# Substitutions in a nanobody against a deaminase

The target is a deaminase from Streptomycetaceae.

Target sequence: MPHTVSTLLVDRTVYTQSNVLGEGDPELHSAVQEFLDGLPPYQREPFAARCAETGLISDVLHRLDEQRGDGGEITLDEARPHFAESWISSIAVRPDDEQEHGKPVAPCRSCAALLAELGVEVVEVGQR

Starting nanobody, numbered sequentially along its chain: EVQLVESGGGLVQAGGSLRLSCVASGIISDYDFMAWYRQPPGNERDWVATIVLERTKYADSVKGRFTVSRDNAKNTLYLQMNSLEPEDTATYYCWDQLNIIWGQGTLVTVSS

Here is the predicted structure of the unmutated complex.
């Protein structure tokens, strides 16, 4: 059962994904993996590659590669304009805990850095 | 455990207005990313509008004509549709991020 679900609105397309549970490492777009590998120690999260946010970004980058059709892999710099005015929202999935179910979940340090690099706005929790 | 029930669809002449409702059977969160989609006959389901907190976004084809809103006290998502065109004919679905569920849909037919 997923613990977090994330939804990314980019270029008027909605993508949704849960964090990776269980076995196997996801196959991330090289630009995402290189960015994560290059983070300073205080921003590294060992499980960042399994977060819904990294998977969503990776999927969008793969789609951009397919749309370009030039055989190359898009860089984060090249992708950044595509993420203009994009939003991401992550919430907790806690079906056995009504008080926690549906509460906002901040991205981990690594994912926050990736989202900031691309200019994706995290829908922040207001005082509610 | 949460169910979404759409209503308010019907037959309307071009230029007319309709307001769709989507009632959730359980409590929904202000932070829940909710959306309206539509499926024209014989076509894929297309994104129409999104709301999370007070923020809204719209597909280009409906911008300026449709308004999405939410009344959390009533667990209800709304879609106000103005200046309807025949190409707006579709079954409209409500979608909810938290439970990753769809409503059953409500048919909107816009006649010329």
């Amino acid at each position: 059962m997923p613990h977090t679900v994330s939804t990314l609105l980019v270029d008027r397309t909605v993508y949704t994904q849960s964090n990776v549970l269980g076995e196997g490492d996801p196959e991330l777009h090289s630009a995402v993996q290189e960015f994560l590998d290059g983070l300073p120690p205080y921003q590294r999260e060992p499980f960042a590659a399994r977060c819904a946010e990294t998977g969503l970004i990776s999927d969008v980058l793969h789609r951009l590669d397919e749309q370009r059709g030039d055989g190359g892999e898009i860089t984060l710099d090249e992708a950044r304009p595509h993420f203009a005015e994009s939003w991401i929202s992550s919430i907790a999935v806690r079906p056995d805990d009504e008080q926690e179910h549906g509460k906002p979940v901040a991205p981990c340090r690594s994912c926050a850095a990736l989202l900031a690099e691309l200019g994706v706005e995290v829908v922040e929790v207001g005082q509610r | 455990e949460v169910q979404l029930v759409e209503s308010g669809g019907g037959l309307v002449q071009a230029g007319g207005s309709l307001r769709l409702s989507c009632v959730a059977s359980g409590i929904i969160s202000d932070y829940d990313f909710m959306a309206w989609y539509r499926q024209p006959p014989g076509n894929e389901r297309d994104w129409v509008a999104t709301i999370v907190l007070e923020r809204t976004k719209y597909a280009d084809s409906v911008k300026g004509r449709f308004t999405v809103s939410r009344d959390n006290a009533k667990n209800t998502l709304y879609l106000q549709m103005n200046s309807l065109e025949p190409e707006d004919t579709a079954t409209y679905y409500c979608w909810d991020q938290l439970n990753i569920i769809w409503g059953q849909g409500t048919l909107v037919t816009v006649s010329s």

All structures and outcomes here are computed rather than measured, and real binding may differ.

## Design 1: Y31R

Q: Might Y31R make the nanobody a weaker binder?

A: Yes, it is predicted to be far weaker. In the binder's CDR1, Tyr31 lies against the target's Pro104 and Val125 and hydrogen-bonds to the backbone of Gly126. With arginine, no reliable binding pose emerges. A flexible, charged chain probably suits this nonpolar patch poorly. The starting sequence remains the incumbent, the best design so far.

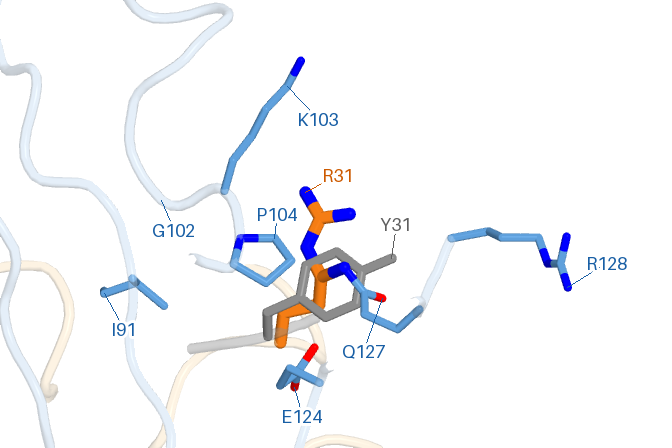
Y31R near target Gly102, Pro104 and Arg128, with the old side chain gray, the new one orange and target residues blue. Each close-up shows one of several predicted models, with close polar atoms joined by dashes; the text goes by what most predictions agree on, which may be fewer bonds.

## Design 2: L53F

Q: Does L53F compromise binding relative to the incumbent?

A: No, it is a large predicted improvement. Leu53 in CDR2 touches the target's Val123, whereas phenylalanine rests on Val125, perhaps covering this hydrophobic stretch more fully. In the binder's framework, Tyr37 gains contact with target Val14, and Asp60 stops packing against target Arg12. L53F is carried forward.

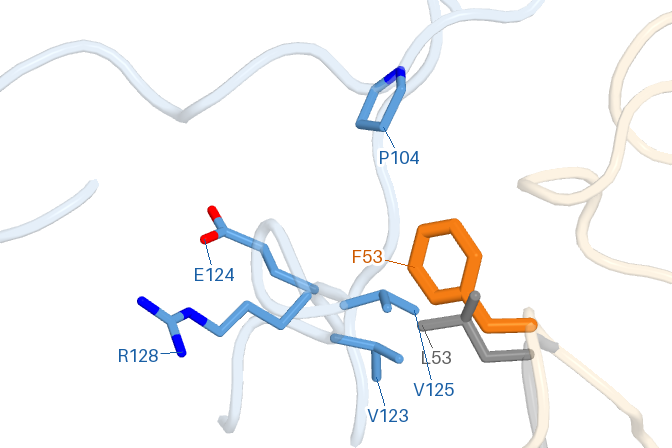
L53F beside target Val123 and Val125.

## Design 3: R55L

Q: Does the R55L variant lose or gain affinity against the incumbent?

A: It loses a great deal of predicted affinity. Arg55 in CDR2 leans on the target's Trp87 and forms a salt bridge with Glu121. The leucine variant cannot be placed on the target with confidence. Leucine could plausibly pack against a tryptophan, but it offers the glutamate no countercharge, which may explain the loss.

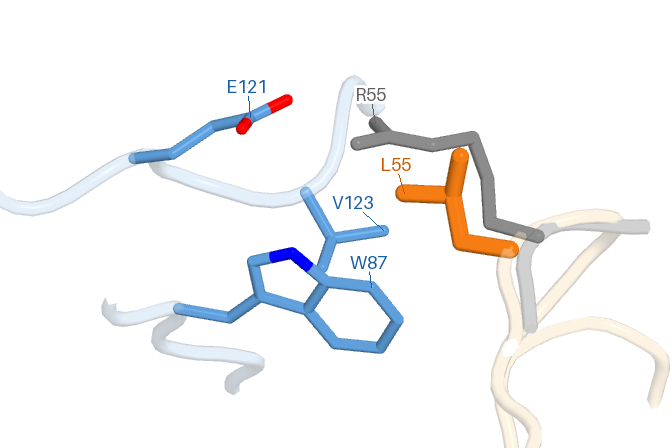
R55L with target Trp87, Glu121 and Val123.

## Design 4: L98Q

Q: How does L98Q look for binding?

A: Poor; modelled binding deteriorates sharply from the incumbent's. Leu98 in CDR3 nestles against the target's strand residue Ile91 and loop residues His101 and Gly102. Glutamine leaves the pose uncertain, possibly because burying its polar amide here means shedding water for little return.

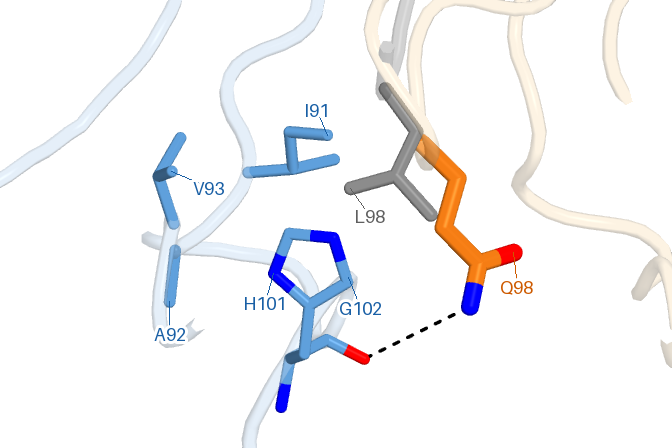
L98Q near target Ile91, His101 and Gly102.

## Design 5: Q97Y

Q: Would one anticipate that Q97Y binds less well than the incumbent?

A: Yes, much weaker binding is predicted. Gln97 in CDR3 hydrogen-bonds to the target's Thr7 and the backbones of Val5 and Ser89, while fitting against Val5, Thr7 and Ile91. Tyrosine yields no dependable pose. An amide can donate and accept hydrogen bonds in several directions, and a bulky ring probably cannot reproduce that fit to the strands.

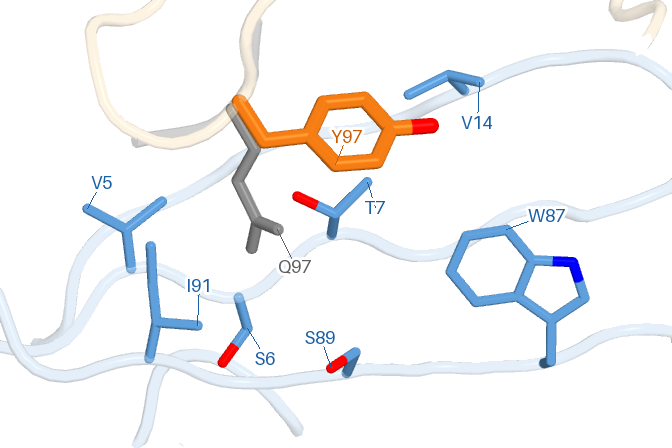
Q97Y among target Val5, Thr7, Ser89 and Ile91.

## Design 6: F33W

Q: Should I expect F33W to leave binding intact, or change it?

A: The prediction is a change for the better. Phe33 in CDR1 covers the target's Thr7, Leu9 and Val14. Tryptophan keeps Thr7 and Leu9, gives up Val14, and reaches Trp87, Ile88 and Ser89. Its larger ring system appears to span the neighbouring strands more effectively. F33W joins L53F in the incumbent.

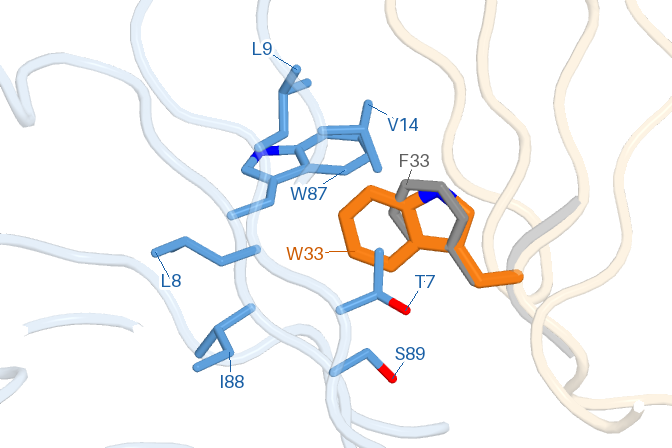
F33W with target Thr7, Leu9, Trp87, Ile88 and Ser89.

## Design 7: S29L

Q: Could you tell me whether S29L makes this a weaker binder?

A: Yes, a far weaker one than the incumbent in the prediction. Ser29 in CDR1 touches the target's Gly102 and hydrogen-bonds to its backbone. Leucine still touches the glycine, but the bond disappears, as does binder Gln97's packing against target Val5. A small polar side chain seems better matched to this loop backbone.

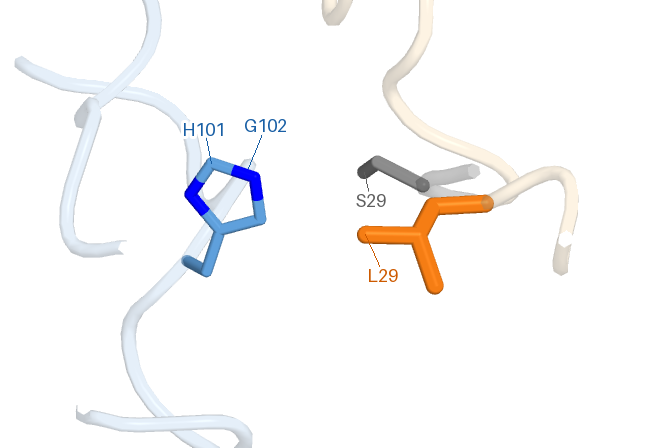
S29L beside target His101 and Gly102.

## Design 8: W95M

Q: Does W95M compromise binding compared with the incumbent?

A: Yes, it severely compromises predicted binding. Trp95 in CDR3 rests on the target's Thr7 and Thr16, while methionine finds no lasting contact and the pose shifts. Binder Ser29 leaves target Gly102, and binder Tyr31 trades target Pro104 for Gly102. New contacts from binder Trp33 to target Ser89 and binder Gln97 to target Val14 do not compensate. The broad, rigid ring may help set the nanobody's orientation.

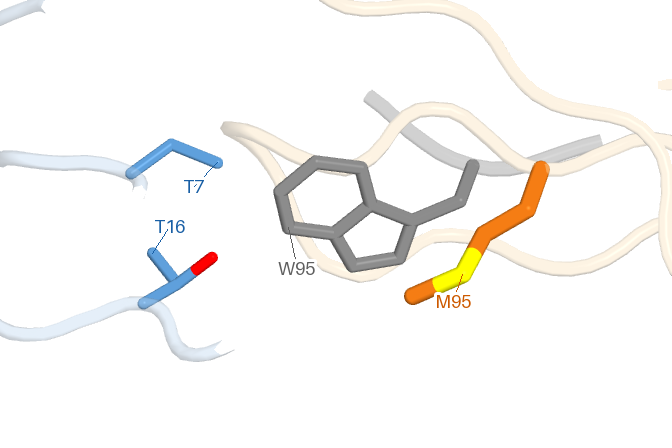
W95M with target Thr7 and Thr16.

## Design 9: Y31F

Q: Does Y31F gain or lose affinity relative to the incumbent?

A: Neither; computed affinity is about the same. Phenylalanine sits against the target's Pro104 and Val125 just as the incumbent's tyrosine does, although binder Gln97 stops packing against target Val5. The hydroxyl therefore looks dispensable in this background. The incumbent keeps Tyr31.

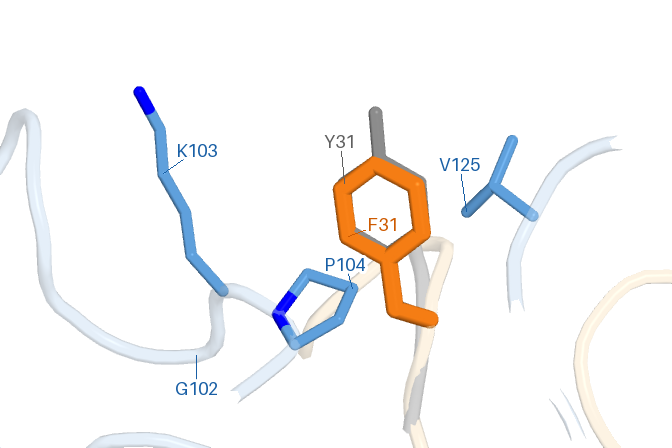
Y31F beside target Pro104 and Val125.

## Design 10: L98I

Q: What is the outlook for binding with L98I?

A: Poor; predicted binding falls far below the incumbent's. Isoleucine retains leucine's contacts with target Ile91 and Gly102 but misses His101. Binder Ser29 also loses its hydrogen bond and packing with Gly102, and binder Gln97 its packing with target Val5. Since the isomers are similarly hydrophobic, shape is the likely cause: isoleucine branches closer to the backbone.

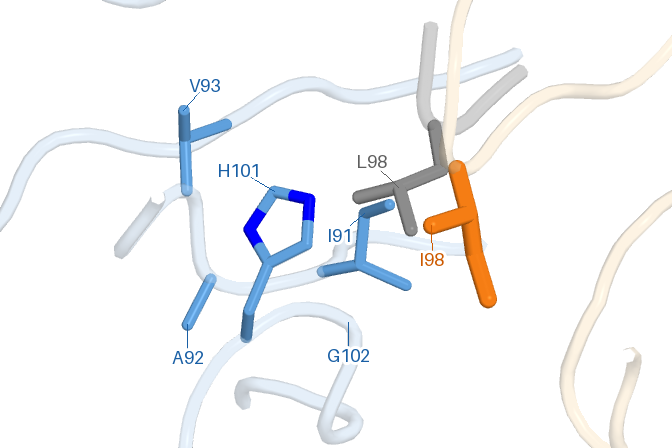
L98I near target Ile91, His101 and Gly102.

## Design 11: R55I

Q: Would one expect R55I to bind less well than the incumbent?

A: Yes, far weaker binding is expected. Binder Arg55 pairs with target Glu121 and lies along Trp87, whereas isoleucine gives no trustworthy pose. Leucine did the same, suggesting that a nonpolar chain cannot replace arginine's charge and reach, though these substitutions do not separate the two properties.

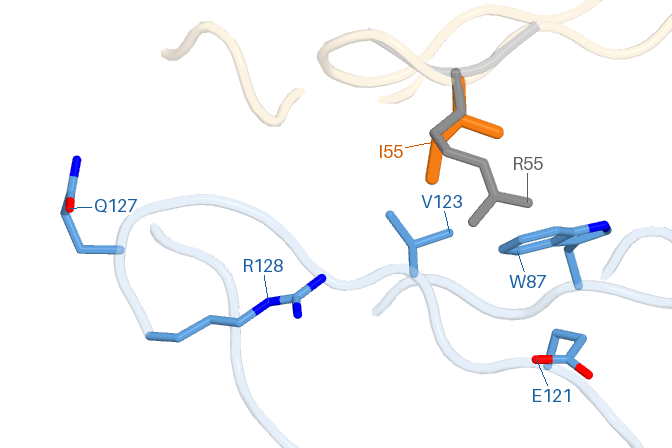
R55I with target Trp87, Glu121 and Val123.

## Design 12: Y31T

Q: Should Y31T leave the incumbent's binding intact, or change it?

A: It is predicted to change it greatly for the worse. Threonine keeps tyrosine's contact with target Pro104, loses Val125, and hydrogen-bonds to the backbone of Gly102. Meanwhile binder Ser29 lets go of that glycine, and binder Phe53 picks up target Val123. The new bond may merely displace the serine's, at the cost of nonpolar contact.

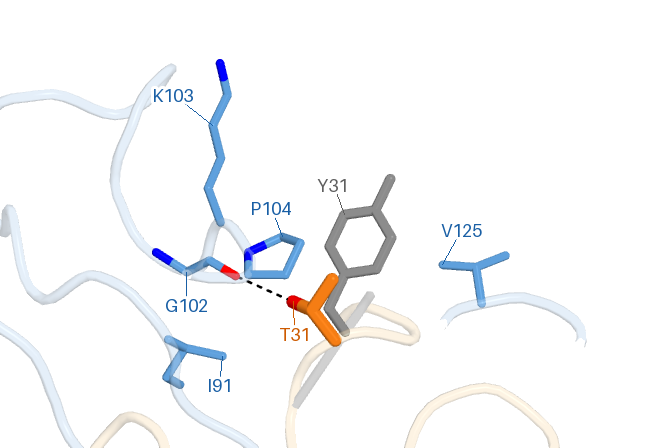
Y31T near target Gly102, Pro104 and Val125.

## Design 13: T50I

Q: Might T50I make a weaker binder than the incumbent?

A: Not weaker; it is predicted to be stronger, in fact. Thr50 in CDR2 only grazes the target's Trp87, and isoleucine brushes Leu9, Val14 and Trp87. A nonpolar side chain plausibly suits those surroundings, but such light contacts do not fully explain the gain.

Changes elsewhere may contribute. Binder Asp32 meets target Ile91, binder Trp33 reaches target Val14, and binder Asp46 forms a salt bridge with target Arg12. The binder's Trp47 and Gln97 stop packing against target Val14 and Val5, respectively. T50I is carried forward with L53F and F33W.

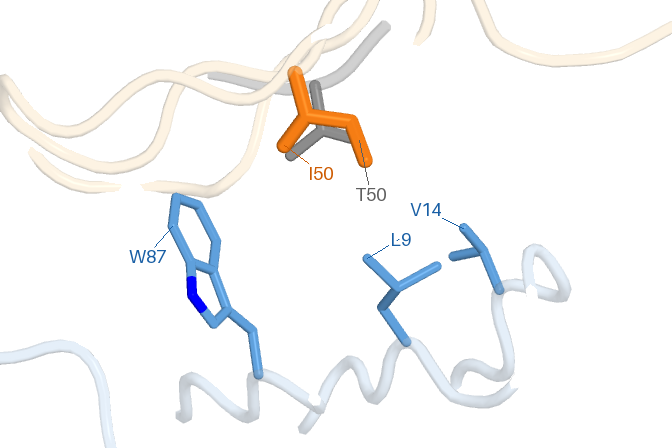
T50I with target Leu9, Val14 and Trp87.

## Design 14: L98G

Q: Does L98G compromise the incumbent's binding?

A: Yes, modelled binding suffers badly. Lacking a side chain, glycine keeps none of leucine's hold on target Ile91, His101 and Gly102. The binder's Ser29 and Asp32 also detach from Gly102 and Ile91, respectively, so Leu98 may help seat CDR1. Binder Trp33 gains a hydrogen bond to target Ser89 and binder Ile50 settles against target Leu9, without rescuing the design.

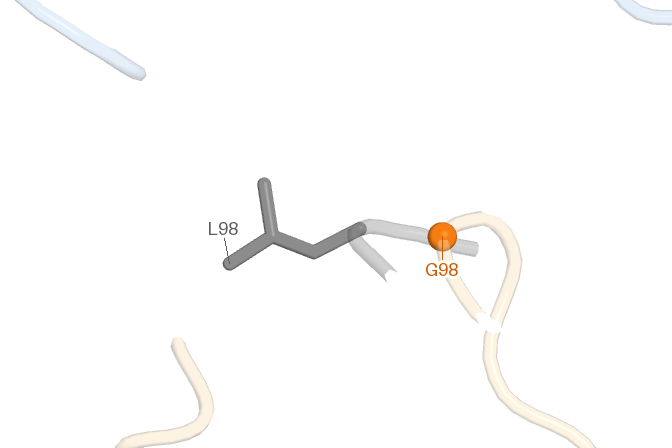
L98G, with the old binder laid onto the new pose and no target residue close enough to draw.

## Design 15: Y31V

Q: Could you say whether Y31V loses or gains affinity?

A: Neither; its predicted affinity roughly matches the incumbent's. Where tyrosine presses against target Pro104 and Val125, valine only skims them and Gly102. The contacts alone do not explain this tolerance. Unlike the similarly sized threonine, tried before T50I, valine is nonpolar and preserves binder Ser29's hydrogen bond, which may matter more than having a ring. Tyr31 stays.

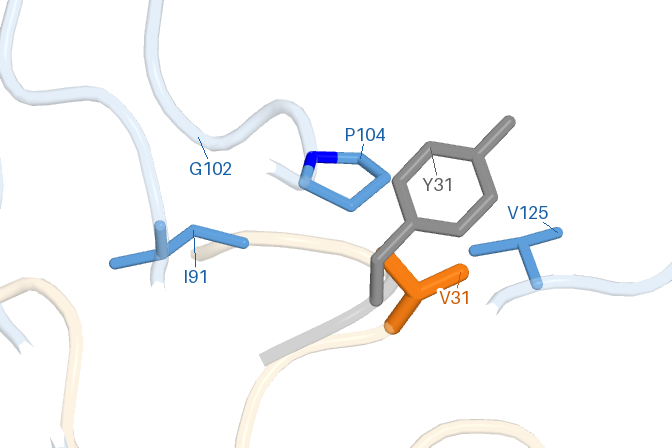
Y31V near target Gly102, Pro104 and Val125.

## Design 16: L98F

Q: How does binding look with L98F?

A: Poor; it is predicted to deteriorate relative to the incumbent. Phenylalanine keeps target Ile91 but exchanges leucine's His101 and Gly102 for Val5. Again, binder Ser29 loses Gly102 and binder Asp32 loses Ile91. The binder's Trp33, Ile50 and Trp95 gain interactions with target Ser89, Leu9 and Val14, respectively, but added contact with the strands apparently cannot make up for releasing the loop. Leu98 stays.

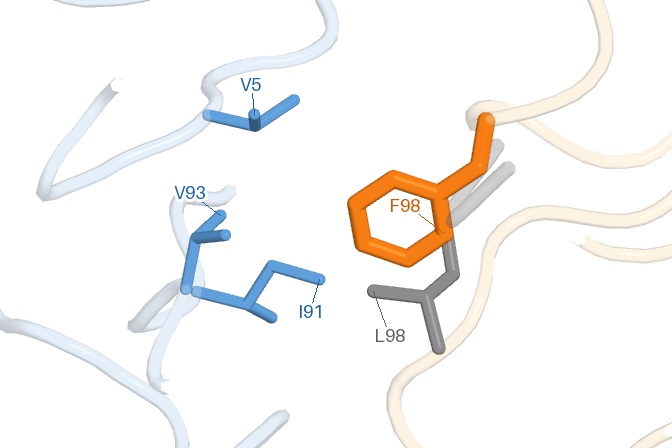
L98F near target Val5, Ile91 and Val93, with the old binder laid onto the new pose.

## F33W, T50I and L53F together

The best design overall carries these three substitutions and is predicted to bind far better than the starting nanobody, with a confidently modelled interface.

Final sequence: EVQLVESGGGLVQAGGSLRLSCVASGIISDYDWMAWYRQPPGNERDWVAIIVFERTKYADSVKGRFTVSRDNAKNTLYLQMNSLEPEDTATYYCWDQLNIIWGQGTLVTVSS

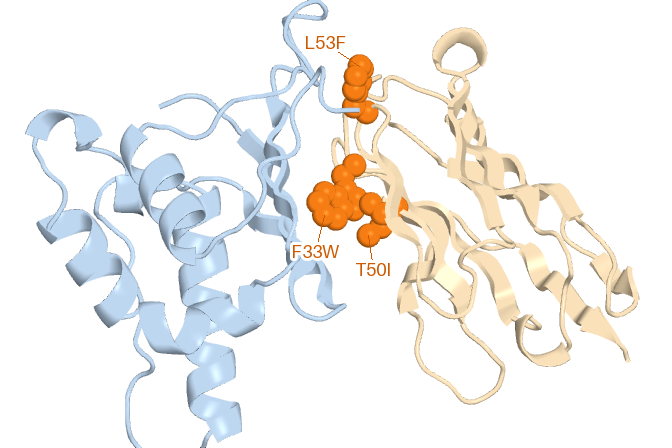
The whole final complex, with the target pale blue, the binder pale orange and the side chains changed by F33W, T50I and L53F as orange spheres.

## What this target wants from a binder

The predictions favor fuller hydrophobic coverage: binder Trp33 and Ile50 over the target strands bearing Leu9, Val14 and Trp87, and binder Phe53 against target Val125. They also favor keeping the bulky Trp95 on target Thr16, and Leu98 between target Ile91 and the His101–Gly102 loop.

The preferred polar partners are binder Gln97 for the target's strand backbones and Thr7, binder Arg55 for target Glu121, and binder Ser29 for target Gly102. Every design that loses the serine's hydrogen bond fares worse, although other contacts change too.

Binder position 31 accepts tyrosine, phenylalanine or valine, but arginine and threonine are disfavored. The predictions also argue against leucine at 29, leucine or isoleucine at 55, methionine at 95 and tyrosine at 97. At 98, every replacement tried lowers predicted binding, even one as similar as isoleucine.